User: How does a binder grip a long, mostly helical surface where oily side chains lie among charged and polar ones? The target is the Xenopus laevis DNA replication complex GINS protein PSF1.

Target sequence: MFCEKAIELIRELQRASDGQLPAFNEDGIRQILEEMKALYEQNQADVNEAKTEGRSDLIPTIKFRHCCLLRNRRCIVAYLYDRLLRIRALRWEYGSVLPSALRFHMSTEEMDWFNQYKRSLATYMRSLGGEEGLDITQDMKPPKSLYIEVRCLRDYGEFEIDDGTTILLKKNSQHFLPRWKCEQLIRQGVLEHVLS

Starting 88-residue minibinder: MSEEFLKKLIKYFVILERIHILKLVVIHLYKKLKKKASEEEKEEVKEEFEEAMEELDEADDIVMDELLGLPGGGDFDPEEFFNEIDNS

Predicted complex (target, then binder):
Amino acid sequence: MFCEKAIELIRELQRASDGQLPAFNEDGIRQILEEMKALYEQNQADVNEAKTEGRSDLIPTIKFRHCCLLRNRRCIVAYLYDRLLRIRALRWEYGSVLPSALRFHMSTEEMDWFNQYKRSLATYMRSLGGEEGLDITQDMKPPKSLYIEVRCLRDYGEFEIDDGTTILLKKNSQHFLPRWKCEQLIRQGVLEHVLS
Amino acid sequence: MSEEFLKKLIKYFVILERIHILKLVVIHLYKKLKKKASEEEKEEVKEEFEEAMEELDEADDIVMDELLGLPGGGDFDPEEFFNEIDNS
């Protein structure tokens, strides 16, 4: 009933692989925001009535709607942020100019965020590298929060991670690898995400 | 609730990405300083790196908690909720 569109939005994103960027679901976001607006307005009215008329019998309903608002908020945050993480990963793979096919799937706001991200990255690299500048995308690994622990399910051979470093994927070996590098191999049944 | 809410989320996403960029810069500086450090300096460089990363992780957690609307883990408090409505 409540939050059904929000859950559907998350399922849409989960059906797409981590290395894919499905088209931005503007209509889904709009519907969720409309649901949130209705919940908020109903709660605002009931909160006013509870305060002014002493109607404590409204509090369970107010609390339920508040839980629905929080759940919808968390789903929107998860959807938007996961998409931004996917866009960020594509910057690291393709450089500062994304293929037109990928840009077609991005919202205007995602494009604006991406342009701000690029400017911020350039600013920090320039401040560190002096006049020559510095391209940290060639030398760096993502922070650990973007890494997952995986187990090899069968022998695969050498696997290149970021910056040109390679590792050997052998059956039953475990590795702490970037999430976006592992996605295809997990889909192929070569790697398994180890939940910790 | 609609457009202002999304604009607020975008601001927090920008902050999270700036923290991410700073983490990458710190990692790069660590690698560079480690290569140049004497054996005596390597432990100091490692400690400075770990402290910087811990501060950035803490900032990331604070921003993420704010973004999710969790001042204390998501339990509903009617008095706090009413205060938020009155101030919004």
């Amino acid at each position: 009933m409540f939050c059904e569109k929000a859950i559907e939005l998350i399922r849409e994103l989960q059906r797409a692989s981590d290395g894919q960027l499905p088209a931005f679901n503007e209509d889904g976001i709009r519907q969720i925001l409309e649901e949130m607006k209705a919940l908020y307005e109903q709660n605002q009215a009931d909160v006013n009535e509870a305060k002014t008329e002493g109607r404590s019998d409204l509090i369970p309903t107010i609390k339920f709607r508040h839980c629905c608002l929080l759940r919808n908020r968390r789903c929107i945050v998860a959807y938007l942020y996961d998409r931004l993480l996917r866009i960020r990963a594509l910057r690291w793979e393709y450089g500062s100019v994304l293929p037109s096919a990928l840009r077609f799937h991005m919202s205007t706001e995602e494009m604006d965020w991406f342009n701000q991200y690029k400017r911020s990255l350039a600013t920090y690299m320039r401040s560190l590298g002096g006049e020559e500048g510095l391209d940290i995308t060639q030398d760096m690994k993502p922070p650990k929060s973007l890494y997952i622990e995986v187990r090899c399910l069968r022998d695969y051979g050498e696997f290149e991670i970021d910056d040109g470093t390679t590792i050997l994927l052998k059956k039953n070996s475990q590795h702490f690898l970037p999430r976006w590098k592992c996605e295809q191999l997990i889909r192929q049944g070569v790697l398994e995400h180890v939940l910790s | 609730m609609s457009e202002e809410f999304l604009k607020k989320l975008i601001k927090y996403f920008v902050i999270l990405e700036r923290i991410h960029i700073l983490k990458l810069v710190v990692i790069h500086l660590y690698k560079k300083l480690k290569k140049k450090a004497s054996e005596e300096e390597k432990e100091e460089v490692k400690e400075e790196f770990e402290e910087a990363m811990e501060e950035l992780d803490e900032a990331d957690d604070i921003v993420m908690d704010e973004l999710l609307g969790l001042p204390g883990g998501g339990d509903f408090d009617p008095e706090e909720f009413f205060n938020e409505i009155d101030n919004s």

Advisor: It has to cover nonpolar surface while leaving polar groups with either water or a partner. All structures and binding effects here come from evaluating computer-modelled interfaces, not from measurement. Each mutant is made from the running best and compared with it, beginning with the starting design.

User: Does the M1Y mutant bind the target less well than the running best?

Advisor: No, it is predicted to bind about as well. The binder's loop residue Met1 rests on target Tyr40. Tyrosine instead meets target Glu26, Arg30 and Leu33 and hydrogen bonds to Glu109 as the binder shifts position. This looks like an even trade, and Met1 stays.

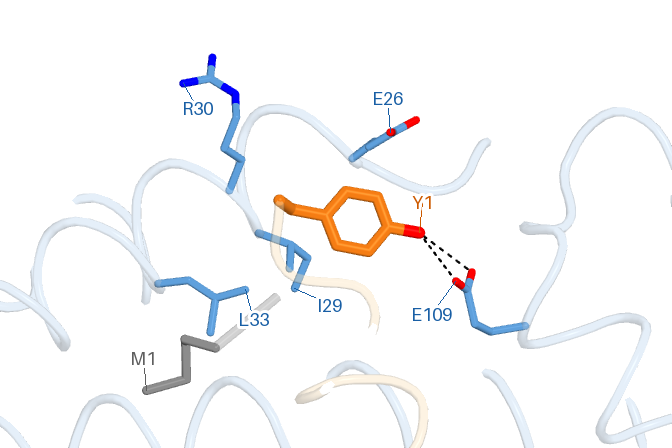
M1Y near target Glu26, Arg30, Leu33 and Glu109, with the old side chain gray, the new one orange and target residues blue. These views use one predicted model apiece and draw its polar contacts as dashes; the discussion ignores those that don't recur across predictions.

User: Where does L16F with L29Y land relative to the running best?

Advisor: Below it, in the predictions. In the binder's first helix, Leu16 lies against target Tyr81, while Leu29 only grazes target Leu128. The mutant cannot be placed reliably, so neither larger ring can be singled out as the cause.

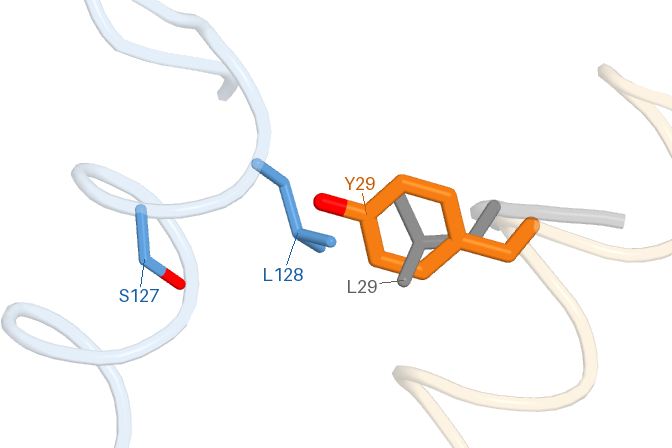
L29Y beside target Ser127 and Leu128.

User: Is F76Y better, worse or the same for binding?

Advisor: Worse, as modelled. Binder Phe76, in a loop, touches target His66. Tyrosine lies instead against target Tyr40, Asn43, Gln44 and Val47, with a backbone hydrogen bond to Tyr40. Binder Glu66 and Leu67 lose their backbone bonds to target Arg73, though these mixed changes do not clearly explain the decline.

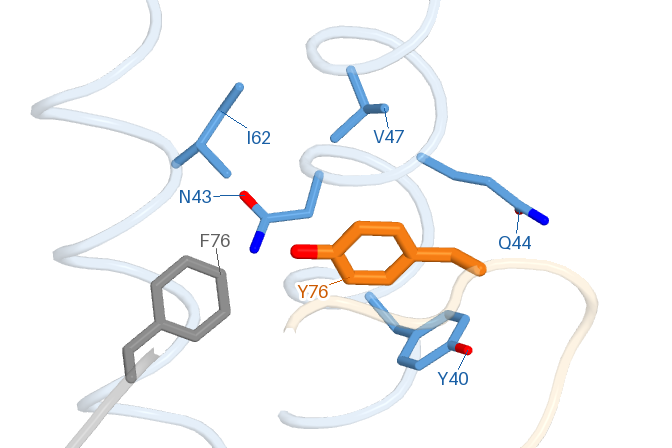
F76Y with target Tyr40, Asn43, Gln44 and Val47.

User: Does K23M with E41D bind less well than the running best?

Advisor: Yes, predicted binding is weaker. Neither binder Lys23, in the first helix, nor Glu41, in the second, has a lasting target contact. With no dependable placement for the mutant, the contacts offer no explanation.

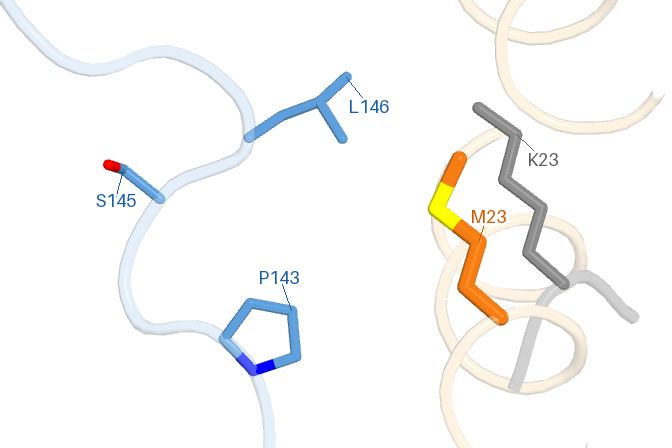
K23M near target Pro143, Ser145 and Leu146.

User: Where does L68Q land?

Advisor: It is predicted to fall below the running best. Leu68, in the binder's second helix, sits against target Arg74 and Val77. A polar amide plausibly suits that valine less than leucine does, but the mutant's position is too uncertain to show this.

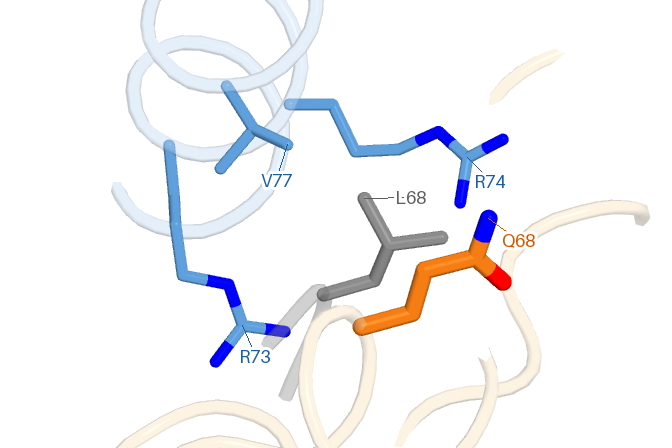
L68Q beside target Arg73, Arg74 and Val77.

User: Is F81M better, worse or the same?

Advisor: About the same, by prediction. Phe81, in the binder's third helix, contacts target Val47 and Ile62. In a shifted pose, methionine contacts target Ile62 and His66. A flexible nonpolar chain seems an adequate stand-in, but it is not carried forward.

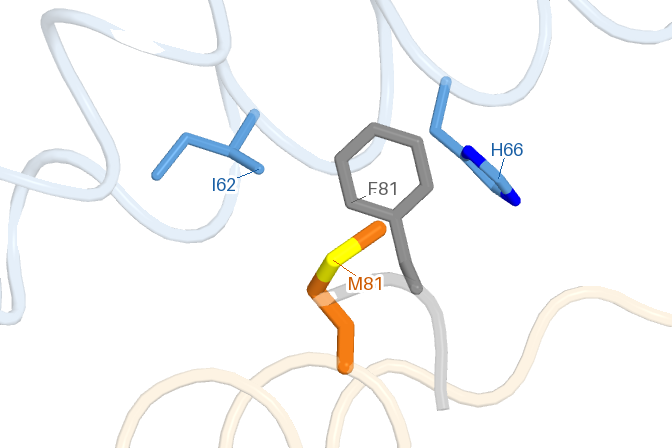
F81M with target Ile62 and His66.

User: Does G72F bind less well than the running best?

Advisor: No, it is predicted to bind far better, and it becomes the running best. Binder Gly72, in the loop after the second helix, has no steady partner. Phenylalanine reaches target Met36, Lys37 and Tyr40, probably burying its ring against the methionine, the lysine's carbon chain and the tyrosine ring. Binder Phe76 also picks up target Asn43, Gln44 and Val47.

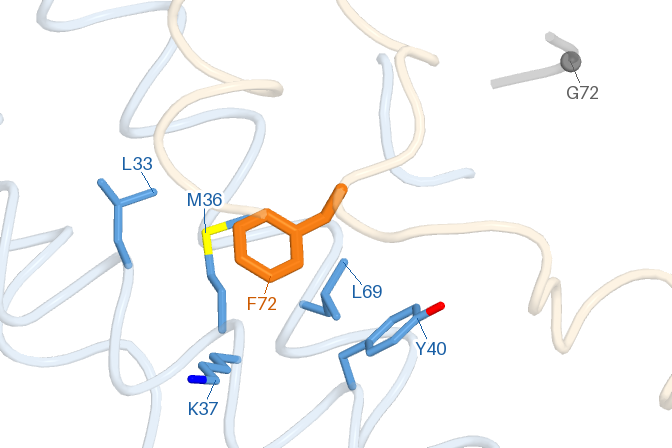
G72F among target Met36, Lys37 and Tyr40.

User: Where does F72P land relative to that design?

Advisor: Far below it, as computed. Proline only brushes target Met36, Tyr40 and Arg73, giving up the ring's packing on Met36, Lys37 and Tyr40. It is probably too short to cover this patch, and may also constrain the binder's loop.

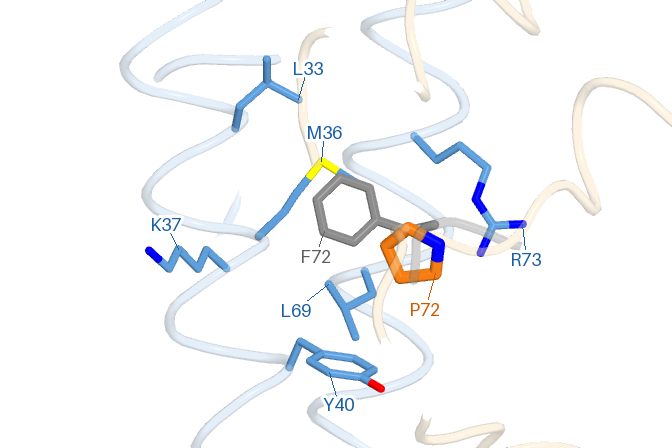
F72P near target Met36, Lys37, Tyr40 and Arg73.

User: Is F5E better, worse or the same?

Advisor: Far worse, in the predictions. Phe5, in the binder's first helix, leans on target Arg73. Glutamate might seem a natural partner for arginine, yet it holds no consistent contact. The position appears to need a broad packing surface more than an opposite charge.

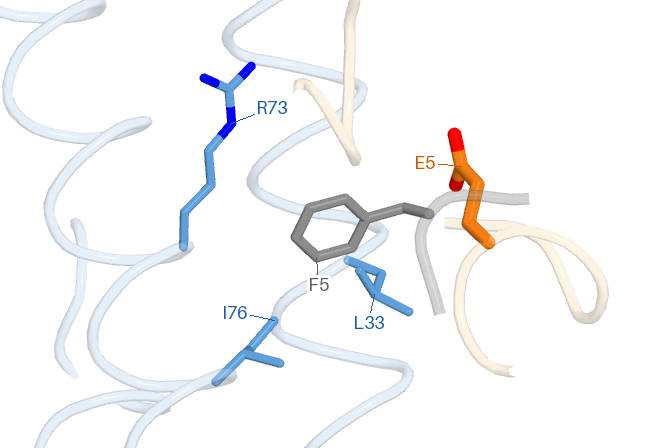
F5E near target Leu33, Arg73 and Ile76.

User: Does F72E bind less well than the running best?

Advisor: Yes, it is predicted to bind far less well. The binder shifts, and glutamate touches target Met36 and Leu69 and forms a salt bridge with Arg73, leaving Lys37 and Tyr40. As with glycine and proline here, the missing aromatic bulk seems to matter, and a salt bridge does not make up for it.

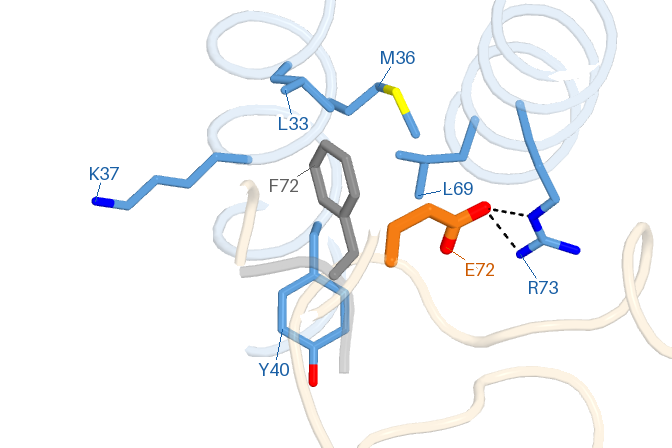
F72E with target Met36, Tyr40, Leu69 and Arg73.

User: Where does M1V with S2M land?

Advisor: Below the running best, as modelled. At the binder's tip, valine loses Met1's contact with target Tyr40, while methionine keeps Ser2's contact with target Leu33. Valine's shorter reach could contribute, but the two substitutions are not separated.

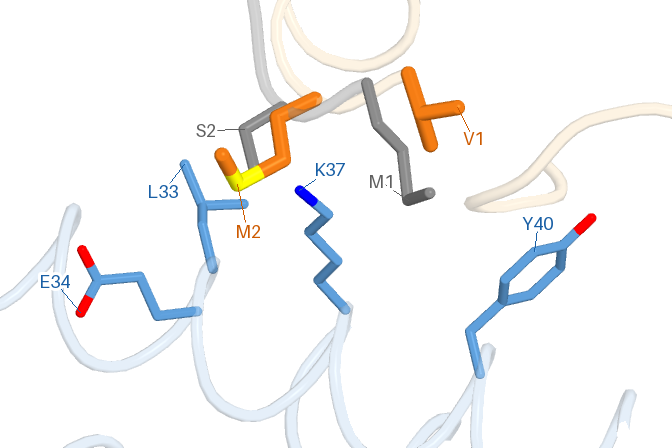
M1V and S2M near target Leu33, Lys37 and Tyr40.

User: Is I10W better, worse or the same?

Advisor: Better, by prediction, and it joins G72F in the running best. Ile10, in the binder's first helix, touches only target Glu109. Tryptophan spans target Leu84, Glu109, Glu110 and Trp113. Its broad ring likely covers nonpolar surface that isoleucine cannot reach.

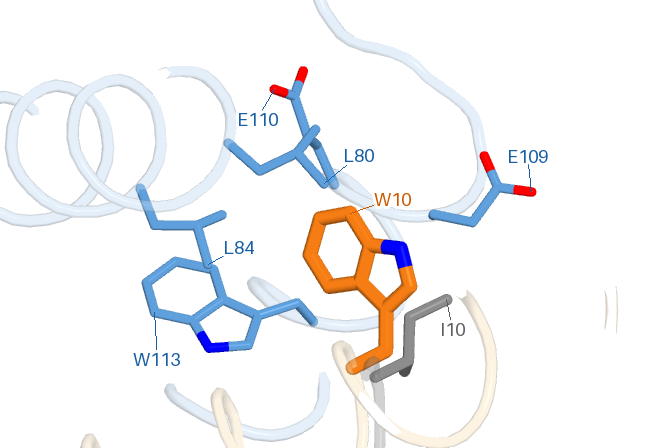
I10W among target Leu84, Glu109, Glu110 and Trp113.

User: Does F76S bind less well than the running best?

Advisor: No, predicted binding is about equal. The binder loop loses its ring's packing on target Tyr40, Asn43, Gln44 and Val47, while serine makes a backbone hydrogen bond to Tyr40. The ring appears dispensable in this design despite its contacts. The running best is unchanged.

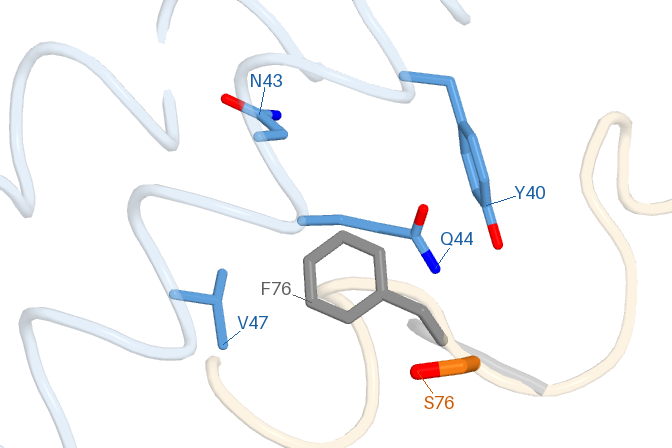
F76S beside target Tyr40, Asn43, Gln44 and Val47.

User: Where does W10I with E17D land?

Advisor: Its computed binding is below the running best. Isoleucine gives up the tryptophan's contacts with target Leu84, Glu109, Glu110 and Trp113. Further along that helix, binder Asp17 keeps Glu17's salt bridge to target Arg88 and its packing on Trp113 and Tyr117, adding a hydrogen bond to Trp113. Given the I10W result, losing tryptophan is the likely cost, and the effect of E17D alone is unknown.

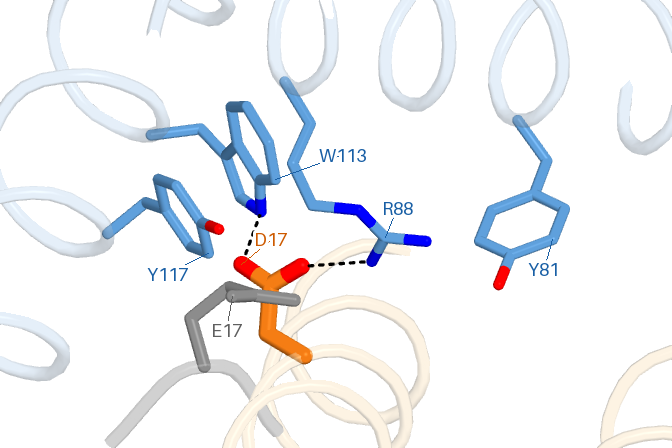
E17D with target Arg88, Trp113 and Tyr117.

User: Is F5W with F82L better, worse or the same?

Advisor: About the same, as predicted, so neither is kept. Binder Trp5 retains Phe5's contacts with target Leu33 and Arg73 and adds Met36, Ile76 and Val77. In the third helix, binder Phe82 touches target Ile62, Lys63 and His66, whereas leucine keeps only Lys63. Another aromatic seems acceptable at position 5, though wider contact brings no net gain in this pair.

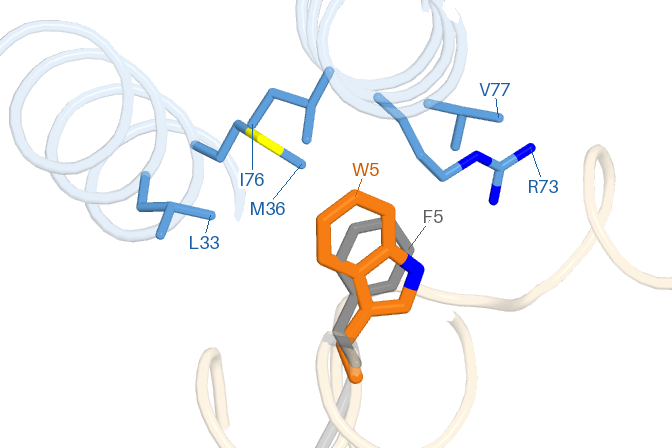
F5W among target Leu33, Met36, Arg73, Ile76 and Val77.

User: Does F76G with F82L bind less well than the running best?

Advisor: No, it is expected to bind about as well. Binder Gly76 only skims target Tyr40 and Gln44, while Leu82 here preserves the contacts with target Ile62, Lys63 and His66. Neither ring looks essential, although both remain in the running best.

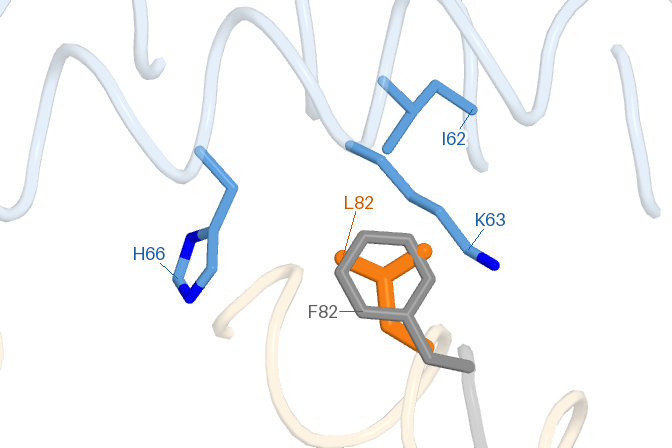
F82L beside target Ile62, Lys63 and His66.

User: Where does I27F with E54Y land?

Advisor: On par, in the predictions, and it is not carried forward. Binder Ile27 and Glu54, in the first and second helices, lack steady partners. Phenylalanine reaches target Met140 and Tyr147, and tyrosine grazes target His193 and Leu195. The contacts do not explain why this added surface brings no benefit.

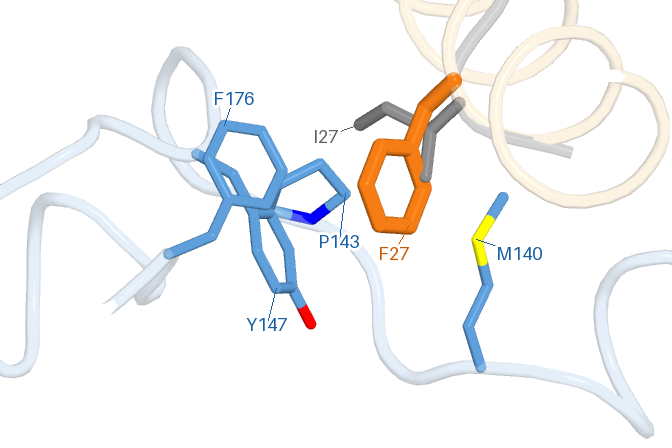
I27F near target Met140, Pro143, Tyr147 and Phe176.

User: Is V14Y with H28G better, worse or the same?

Advisor: Slightly better, as modelled, and both are kept. In the binder's first helix, Val14 hardly reaches target Trp113 and Gln116. Tyrosine lies against both and hydrogen bonds to the backbone of Trp113. Replacing binder His28 with glycine gives up target Ile136, leaving faint contact with Tyr124 and Leu128. Tyrosine's reach and hydrogen bond may help, but neither substitution is assessed alone.

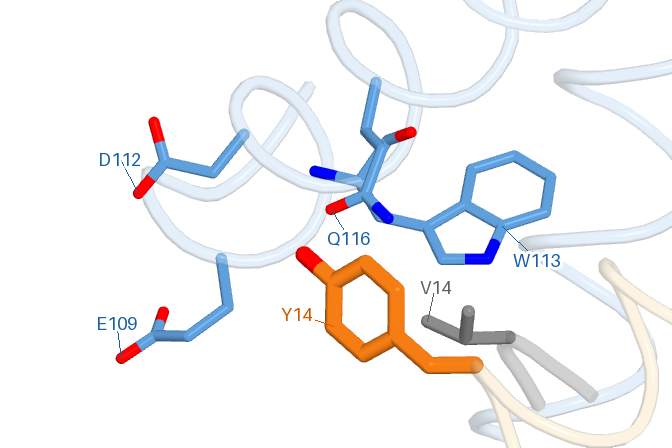
V14Y with target Glu109, Asp112, Trp113 and Gln116.

User: Which design is best overall?

Advisor: The one carrying G72F, I10W, V14Y and H28G. It is predicted to bind far better than the start, and its interface is modelled with confidence.

Final sequence: MSEEFLKKLWKYFYILERIHILKLVVIGLYKKLKKKASEEEKEEVKEEFEEAMEELDEADDIVMDELLGLPFGGDFDPEEFFNEIDNS

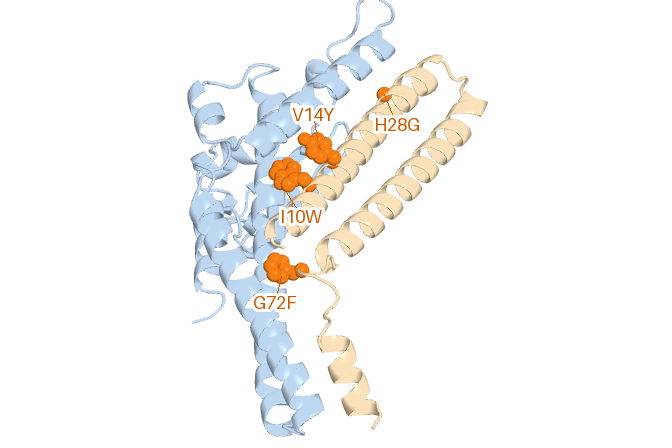
The whole final complex, with the target pale blue, the binder pale orange and side chains that differ from the start as orange spheres.

User: What does this target want from a binder?

Advisor: The predictions favor large aromatic side chains at particular binder positions: phenylalanine at 72 against target Met36, Lys37 and Tyr40, tryptophan at 10 against target Leu84 and Trp113, and a ring at 5 beside target Leu33 and Arg73. They also prefer leucine to glutamine at 68, next to target Val77, and slightly favor tyrosine at 14 paired with glycine at 28.

In the modelled interface, binder Phe13 also covers target Leu80, Tyr81 and Leu84, and binder Glu17 pairs with target Arg88, though no mutant isolates either contribution. Binder positions 81 and 82 appear to accept other nonpolar chains, and 76 tolerates small residues, although tyrosine there fares worse in the starting design.

Above all, the predictions argue against glutamate at binder position 5 or 72, even with a target arginine nearby, and against glycine or proline at 72.